# Shaping a minibinder for phosphoribosyl-AMP cyclohydrolase

The starting design is a 72-residue minibinder that lays two helices and an N-terminal loop against phosphoribosyl-AMP cyclohydrolase from Betaproteobacteria. All structures and binding outcomes here come from computation, and none has been measured.

Target: MYKNDKNQQEWLNEIKFDENGLIQVIIQDINSKILLMSAWMNIETLQESLNTGYTVYWSRSRKQIWHKGYLSGNFQIIREIRLDCDGDVILMQVEQINSISCHTGRNSCFFRKLVQKNNNEFIWDIVDNVIKDPKLIYSSKDKNE

Starting design: MFKLETNEKGRRRQRRLLRFFRERLRFFKKKKEEAEKKKNGDEDEKLIKVYEEVIAALRYVIEHQKEILKNN

Modelled complex:
């Protein structure tokens, strides 16, 4: 029996979705504490994430639900959810299956480091290894990939 | 575990997810078997290892789903 129906509604009201109904979500590995990726959710994918226990995102470029890991097996099991002080960013601490969060085959999508070579030259240097060749991860021509 | 849905709805969703994971497991087992029959050197061995890792991940989340359904 749910005595908490209004309480569940009230906690959702504390989340400040932007003008497009989206909230940014930052993903951190629960064990290593490494920031893995960021993505976007709307209220439906947030609720789906809570209901399934796996992260479900909204793809802005494809304008559709994005079920993380369904093609690659690189699921993200939600272990903890936090809301930032302004209520407009969510932190999800996850168990990253296979330790690969990025479609490039890396642990983290934050693998390019800004390096200043001199006063007038900056580069984005690649500083993290590919753990698994993404061509091998997505080698099937299956439409579900 | 968070519960935003009625127990009946939530259980149906978890059963559907478990069924989906089992279907994906069968798919990757078949892909692995096909790759093993065609094995030609190091590239095919690397592909087989990738399938093995996806299979292991699916077995892990299947057990996770079974525990969720057992406790609900």
């Amino acid at each position: 029996m749910y005595k908490n129906d209004k309480n569940q509604q009230e906690w959702l009201n504390e989340i400040k979705f932007d003008e497009n109904g989206l909230i940014q979500v930052i993903i951190q590995d629960i064990n290593s504490k490494i920031l893995l990726m960021s993505a976007w959710m709307n209220i439906e994918t947030l609720q789906e994430s809570l209901n399934t226990g796996y992260t479900v995102y909204w793809s802005r470029s494809r304008k559709q639900i994005w079920h993380k890991g369904y093609l690659s097996g690189n699921f993200q099991i939600i272990r903890e959810i936090r809301l930032d002080c302004d209520g407009d960013v969510i932190l999800m601490q996850v168990e990253q299956i296979n330790s690969i969060s990025c479609h490039t085959g890396r642990n983290s999508c934050f693998f390019r480091k800004l390096v200043q070579k001199n006063n007038n030259e900056f580069i984005w240097d690649i500083v993290d290894n590919v753990i698994k060749d993404p061509k091998l991860i997505y080698s099937s021509k299956d439409k579900n990939e | 575990m968070f519960k935003l849905e009625t127990n009946e709805k939530g259980r149906r969703r978890q059963r559907r997810l478990l069924r989906f994971f089992r279907e994906r497991l069968r798919f990757f087992k078949k892909k692995k078997e096909e790759a093993e029959k065609k094995k030609n050197g190091d590239e095919d061995e690397k592909l087989i290892k990738v399938y093995e890792e996806v299979i292991a991940a699916l077995r892990y989340v299947i057990e996770h789903q079974k525990e969720i359904l057992k406790n609900n």

In the binder's loop, F2 rests against target L50 and I81. Helix 1 brings L17, F20 and F21 to target T52, Y54, Y70 and F75. Helix 2 covers target Y54, F75, I77 and I97 with L58, Y60, V61, H64 and Q65, while its earlier turns reach target K132, L136 and I137.

Each round mutates the binder and compares the variant with the working design, the best one so far.

## The helices around target Y54 and F75

Problem: Round 1 combines L47→I and V61→A in helix 2. L47 grazes target L136, and V61 sits against target Y54 and F75. In what direction, if any, does the pair move predicted binding?

Solution: Downward, and the variant cannot be placed reliably on the target. Alanine may leave a gap beside the two aromatic rings, but either mutation could be responsible. Both are dropped.

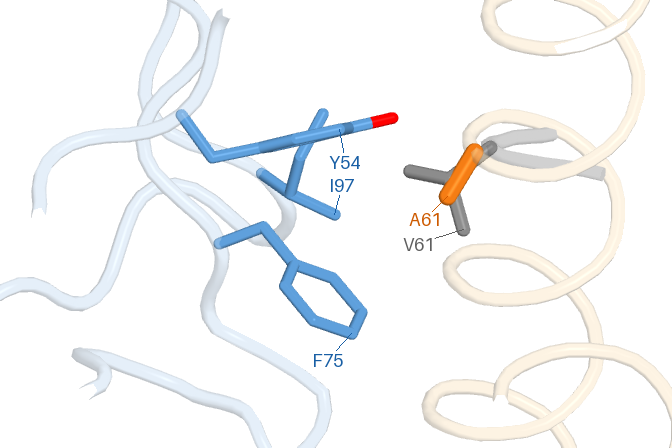
V61→A near target Y54, F75 and I97, with the old side chain gray, the new one orange and target residues blue. These views use one predicted model apiece and draw its polar contacts as dashes; the description keeps to bonds found in a majority of the models.

Problem: Round 2 makes L58→T in helix 2, where the leucine lies against target F75. Is this variant predicted to be the better binder?

Solution: No, it is predicted to be worse, with no trustworthy bound arrangement. Threonine is shorter, more polar and less suited to a helix, so it probably covers the ring poorly. L58 stays.

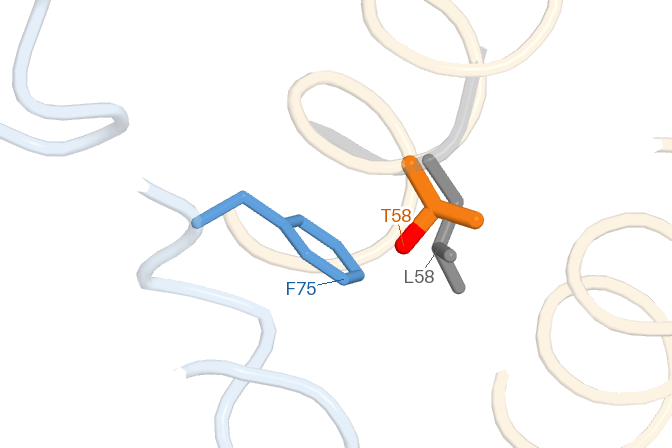
L58→T beside target F75, with the variant overlaid on the earlier design's pose.

Problem: Round 3 reverses a charge in helix 2 with E52→K. The glutamate has no lasting partner on the target. What is the net effect on predicted binding?

Solution: Essentially none. Lysine finds no regular partner either, which suggests that charge matters little here. The working design keeps E52.

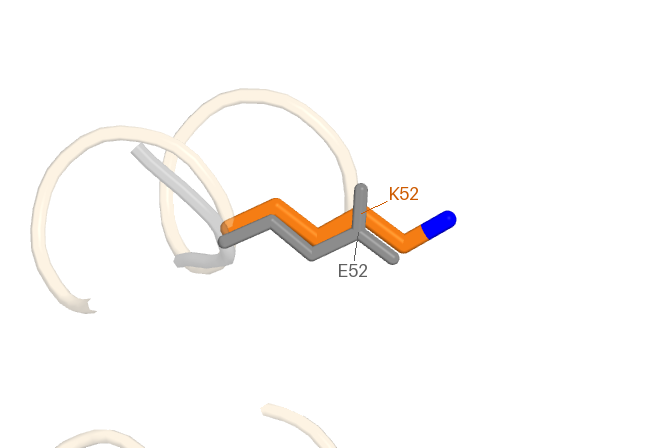
E52→K, with no target residue near enough to be shown.

Problem: Round 4 makes Q65→E late in helix 2. The glutamine rests against target Y54 and hydrogen-bonds to it. Which way, if any, does predicted binding move?

Solution: It moves down, and the binder's placement becomes uncertain. Glutamate has nearly the same shape, but it is charged and cannot donate a hydrogen bond. A neutral amide may suit this aromatic surface better, and Q65 remains.

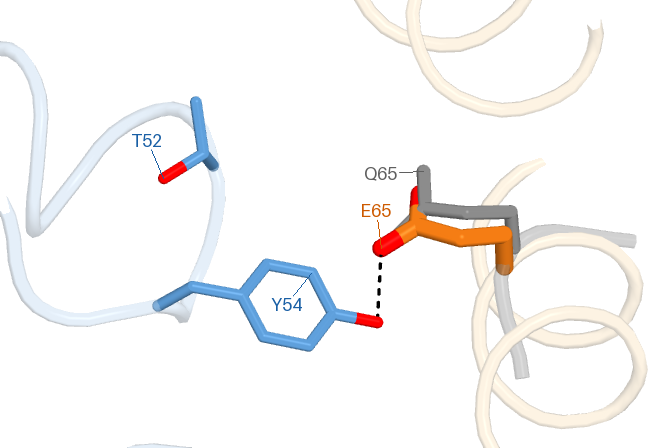
Q65→E near target T52 and Y54.

Problem: Round 5 pairs R13→K in helix 1 with Q65→L. R13 forms a salt bridge with target E48 and touches target N51, while Q65 hydrogen-bonds to target Y54. Is this variant expected to bind better?

Solution: No, it is expected to bind worse, again without a dependable placement. Lysine keeps the charge but loses arginine's broad bonding group, and leucine's side chain cannot hydrogen-bond. The two effects cannot be separated, and neither mutation is kept.

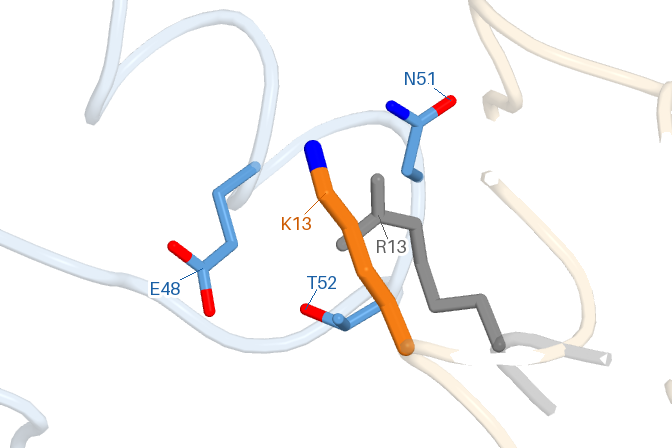
R13→K near target E48, N51 and T52.

## Along helix 2

Problem: Round 6 makes E53→N, replacing a glutamate that forms a salt bridge with target K132. What is the net effect on computed binding?

Solution: A large gain, and the variant becomes the working design. N53 lies against target K132 and hydrogen-bonds to the backbone of target L136. The binder also repositions: F2 gains contact with target I78 and a backbone-to-backbone hydrogen bond with target R79, and K46 reaches target L136. Meanwhile L4 loses its hold on target Q47 and L50, and E5 its hydrogen bond to target N51. The shorter, neutral side chain may permit a better overall fit that outweighs the salt bridge.

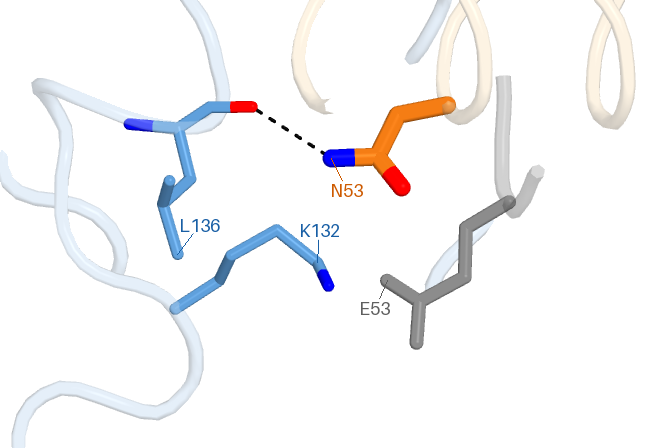
E53→N beside target K132 and L136.

Problem: Round 7 tries Q65→E in this new setting, where the glutamine still touches and hydrogen-bonds to target Y54. In what direction, if any, does predicted binding go?

Solution: Sharply downward, with no reliable position for the binder. The apparent preference for a neutral amide survives the repositioning, and Q65 stays.

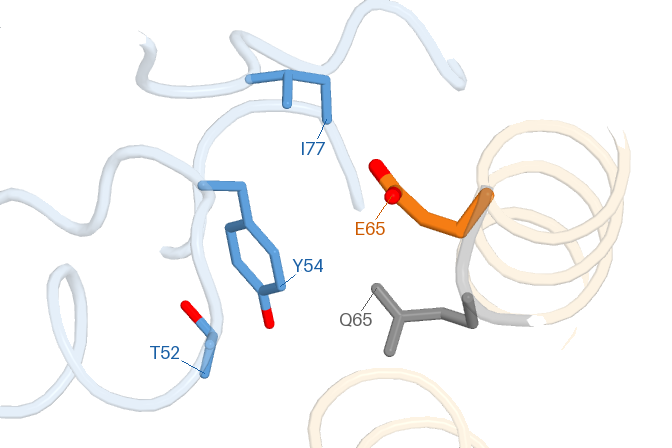
Q65→E near target T52, Y54 and I77.

Problem: Round 8 removes a charge with E45→Q, at a position without consistent target contact. Is the variant predicted to bind better?

Solution: No, it is predicted to be comparable. Q45 also stays clear of the target, which probably explains the indifference. The contacts of L17 with target T52 and of L47 with target S139 lapse at no evident cost. The mutation is not carried forward.

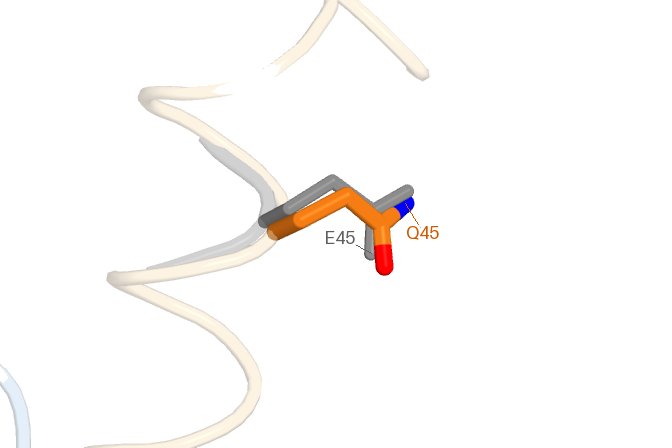
E45→Q, with no target residue within drawing range.

Problem: Round 9 shrinks two side chains with V54→A and A57→G. Binder V54 leans on target S72, and A57 on target G73 and F75. What is the net effect on predicted binding?

Solution: A gain, and both mutations enter the working design. A54 makes a backbone-to-backbone hydrogen bond with target S72, while G57 only brushes target G73, F75, I97 and N98. N53 now hydrogen-bonds to target N74, F21 reaches target Y70, and F28 meets target L71. K46 and K49 leave target L136, and L47 leaves target S139. Less bulk plausibly lets the helix settle closer to the target's S72 loop, though the credit belongs to the pair.

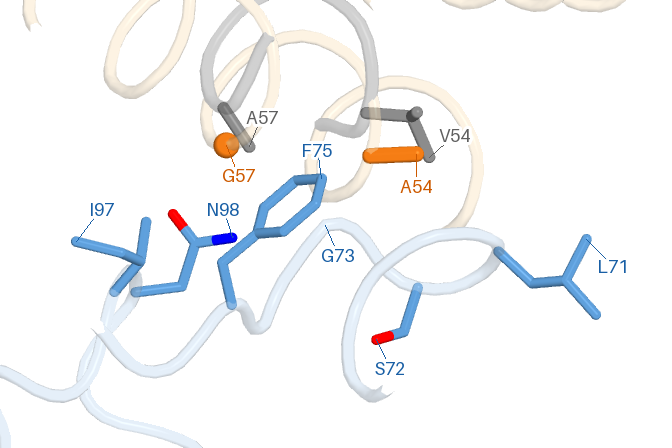
V54→A and A57→G near target L71, S72, G73, F75, I97 and N98.

Problem: Round 10 makes A56→Y, putting a large ring where alanine just reaches target N98. Which way, if any, does modelled binding move?

Solution: Downward. Y56 does lie against target I97 and N98, and Q65 gains a hydrogen bond to the backbone of target T52. However, F2 loses its backbone bond to target R79, and L17 parts from target Y54. The ring may win local contact by disturbing the fit elsewhere. A56 is retained.

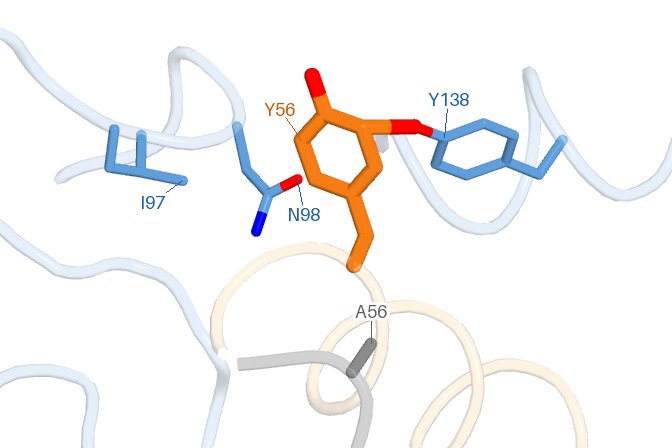
A56→Y near target I97, N98 and Y138.

## Helix 1 and the aromatic patch

Problem: Round 11 adds a hydroxyl in helix 1 with F28→Y. The phenylalanine rests on target L71. Is this variant predicted to be the better binder?

Solution: No, the two are predicted to be about equal. Y28 hydrogen-bonds to the backbone of target L71, while a hydrogen bond from H64 to target Y54 disappears. Either ring seems acceptable here, and F28 stays.

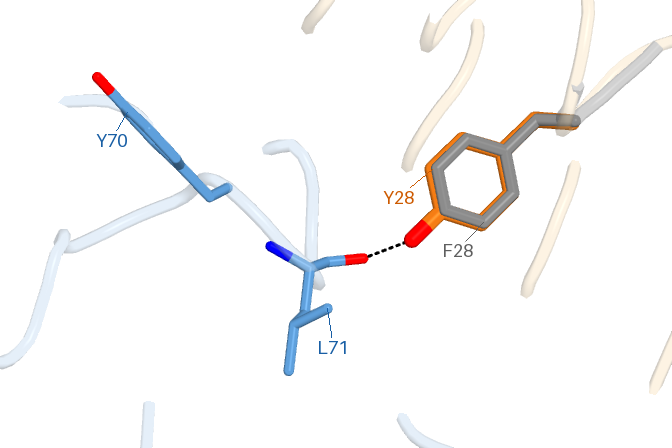
F28→Y near target Y70 and L71, with the old binder overlaid on the new pose.

Problem: Round 12 makes R24→H in helix 1, where the arginine lightly touches target Y70 and L71. What is the net effect on expected binding?

Solution: A loss. H24 skims only target Y70, and the backbone bond between F2 and target R79 goes. Arginine's reach may help steady the binder, although such faint local contacts do not fully explain the result. R24 is kept.

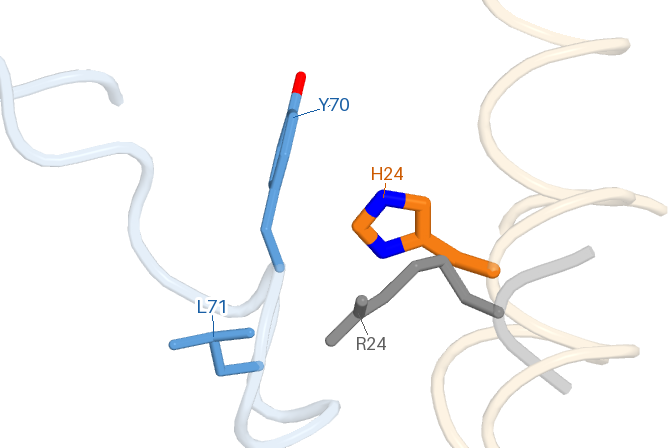
R24→H beside target Y70 and L71.

Problem: Round 13 makes V61→L in helix 2, enlarging the side chain that sits against target Y54 and F75. In what direction, if any, does predicted binding move?

Solution: Steeply downward. L61 touches target I77 and I97 as well as both rings, but the binder is displaced. L4 regains target L50 and R13 its salt bridge to target E48, while F2 loses target I78 and its backbone bond to target R79, and F21 loses target Y70. Leucine probably overfills a space that valine fits, so V61 remains.

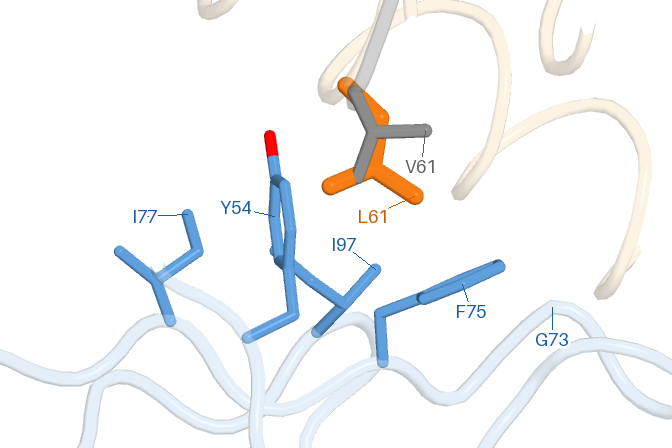
V61→L among target Y54, G73, F75, I77 and I97.

## The N-terminal loop and the ends of helix 2

Problem: Round 14 trims the loop with L4→A. The leucine now only skims target L50, N51, T52 and G53. Is the variant expected to bind better?

Solution: No, it is expected to bind about as well. A4 has no persistent contact, and the hydrogen bond from H64 to target Y54 drops out. The leucine apparently contributes little in this pose, but the working design keeps it.

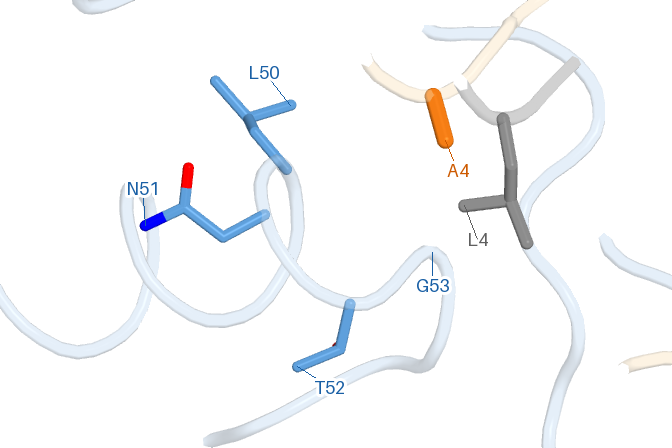
L4→A near target L50, N51, T52 and G53.

Problem: Round 15 makes M1→Q at the binder's tip, which grazes target R79. What is the net effect on predicted binding?

Solution: A gain, and Q1 joins the working design. It touches target R79 just as lightly, and the hydrogen bond from H64 to target Y54 is lost. A polar residue may suit a chain end beside an arginine, but the contacts do not explain the improvement.

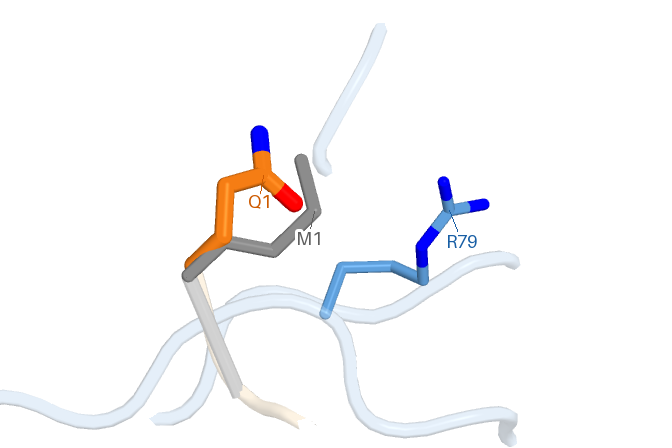
M1→Q beside target R79.

Problem: Round 16 combines D42→E and Q65→E at opposite ends of helix 2. D42 has no regular target partner, while Q65 touches and hydrogen-bonds to target Y54. Which way, if any, does predicted binding go?

Solution: Downward, and neither mutation is kept. E42 stays away from the target, and E65 preserves both interactions with target Y54. F2 gains contact with target R79, but Q14 loses its hydrogen bond to the backbone of target N51. This round cannot separate the mutations, though earlier rounds point to E65. Since its hydrogen bond survives, the charge itself may be the cost.

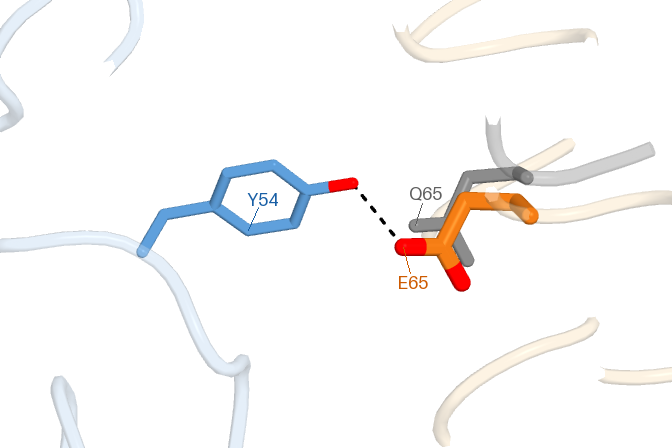
Q65→E beside target Y54.

## The whole interface

The best design overall is the one from round 15, carrying M1→Q, E53→N, V54→A and A57→G. It is predicted to bind far better than the starting design, and its interface is modelled with confidence.

Final design: QFKLETNEKGRRRQRRLLRFFRERLRFFKKKKEEAEKKKNGDEDEKLIKVYENAIAGLRYVIEHQKEILKNN

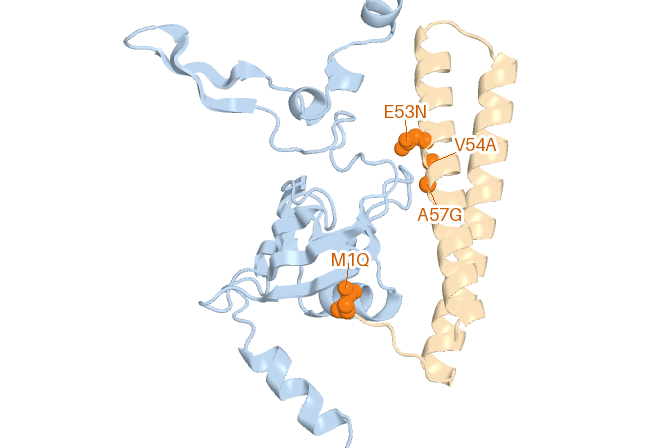
The final complex, with the target pale blue, the binder pale orange and side chains that differ from the start as orange spheres.

The predictions favor a close, nonpolar cover for target Y54 and F75, supplied by binder L17, F21, L58 and V61, with leucine preferred to threonine at 58 and valine to leucine at 61. Beside target Y54, they favor a neutral glutamine at binder position 65. Binder Y60 and H64 extend the cover to target I77, with Y60 also hydrogen-bonding to target E95, although neither position is varied here.

At the target loop from Y70 to N74, the favored binder has aromatic rings at 20, 21 and 28, and an arginine at 24 that hydrogen-bonds to the backbone of target Y70. It also has an asparagine at 53, which bonds to target S72 and N74, and small residues at 54 and 57, tested only together. At the N-terminus, it has glutamine at 1 and seats F2 against target L50, I78 and I81, with a backbone bond to target R79. Binder positions 4, 45 and 52 tolerate the changes tried.

The predictions argue against glutamate at binder position 53 or 65, histidine at 24, and extra bulk at 56 or 61. Here a larger side chain can touch more of the target and still lower predicted binding, apparently by unseating the rest of the binder.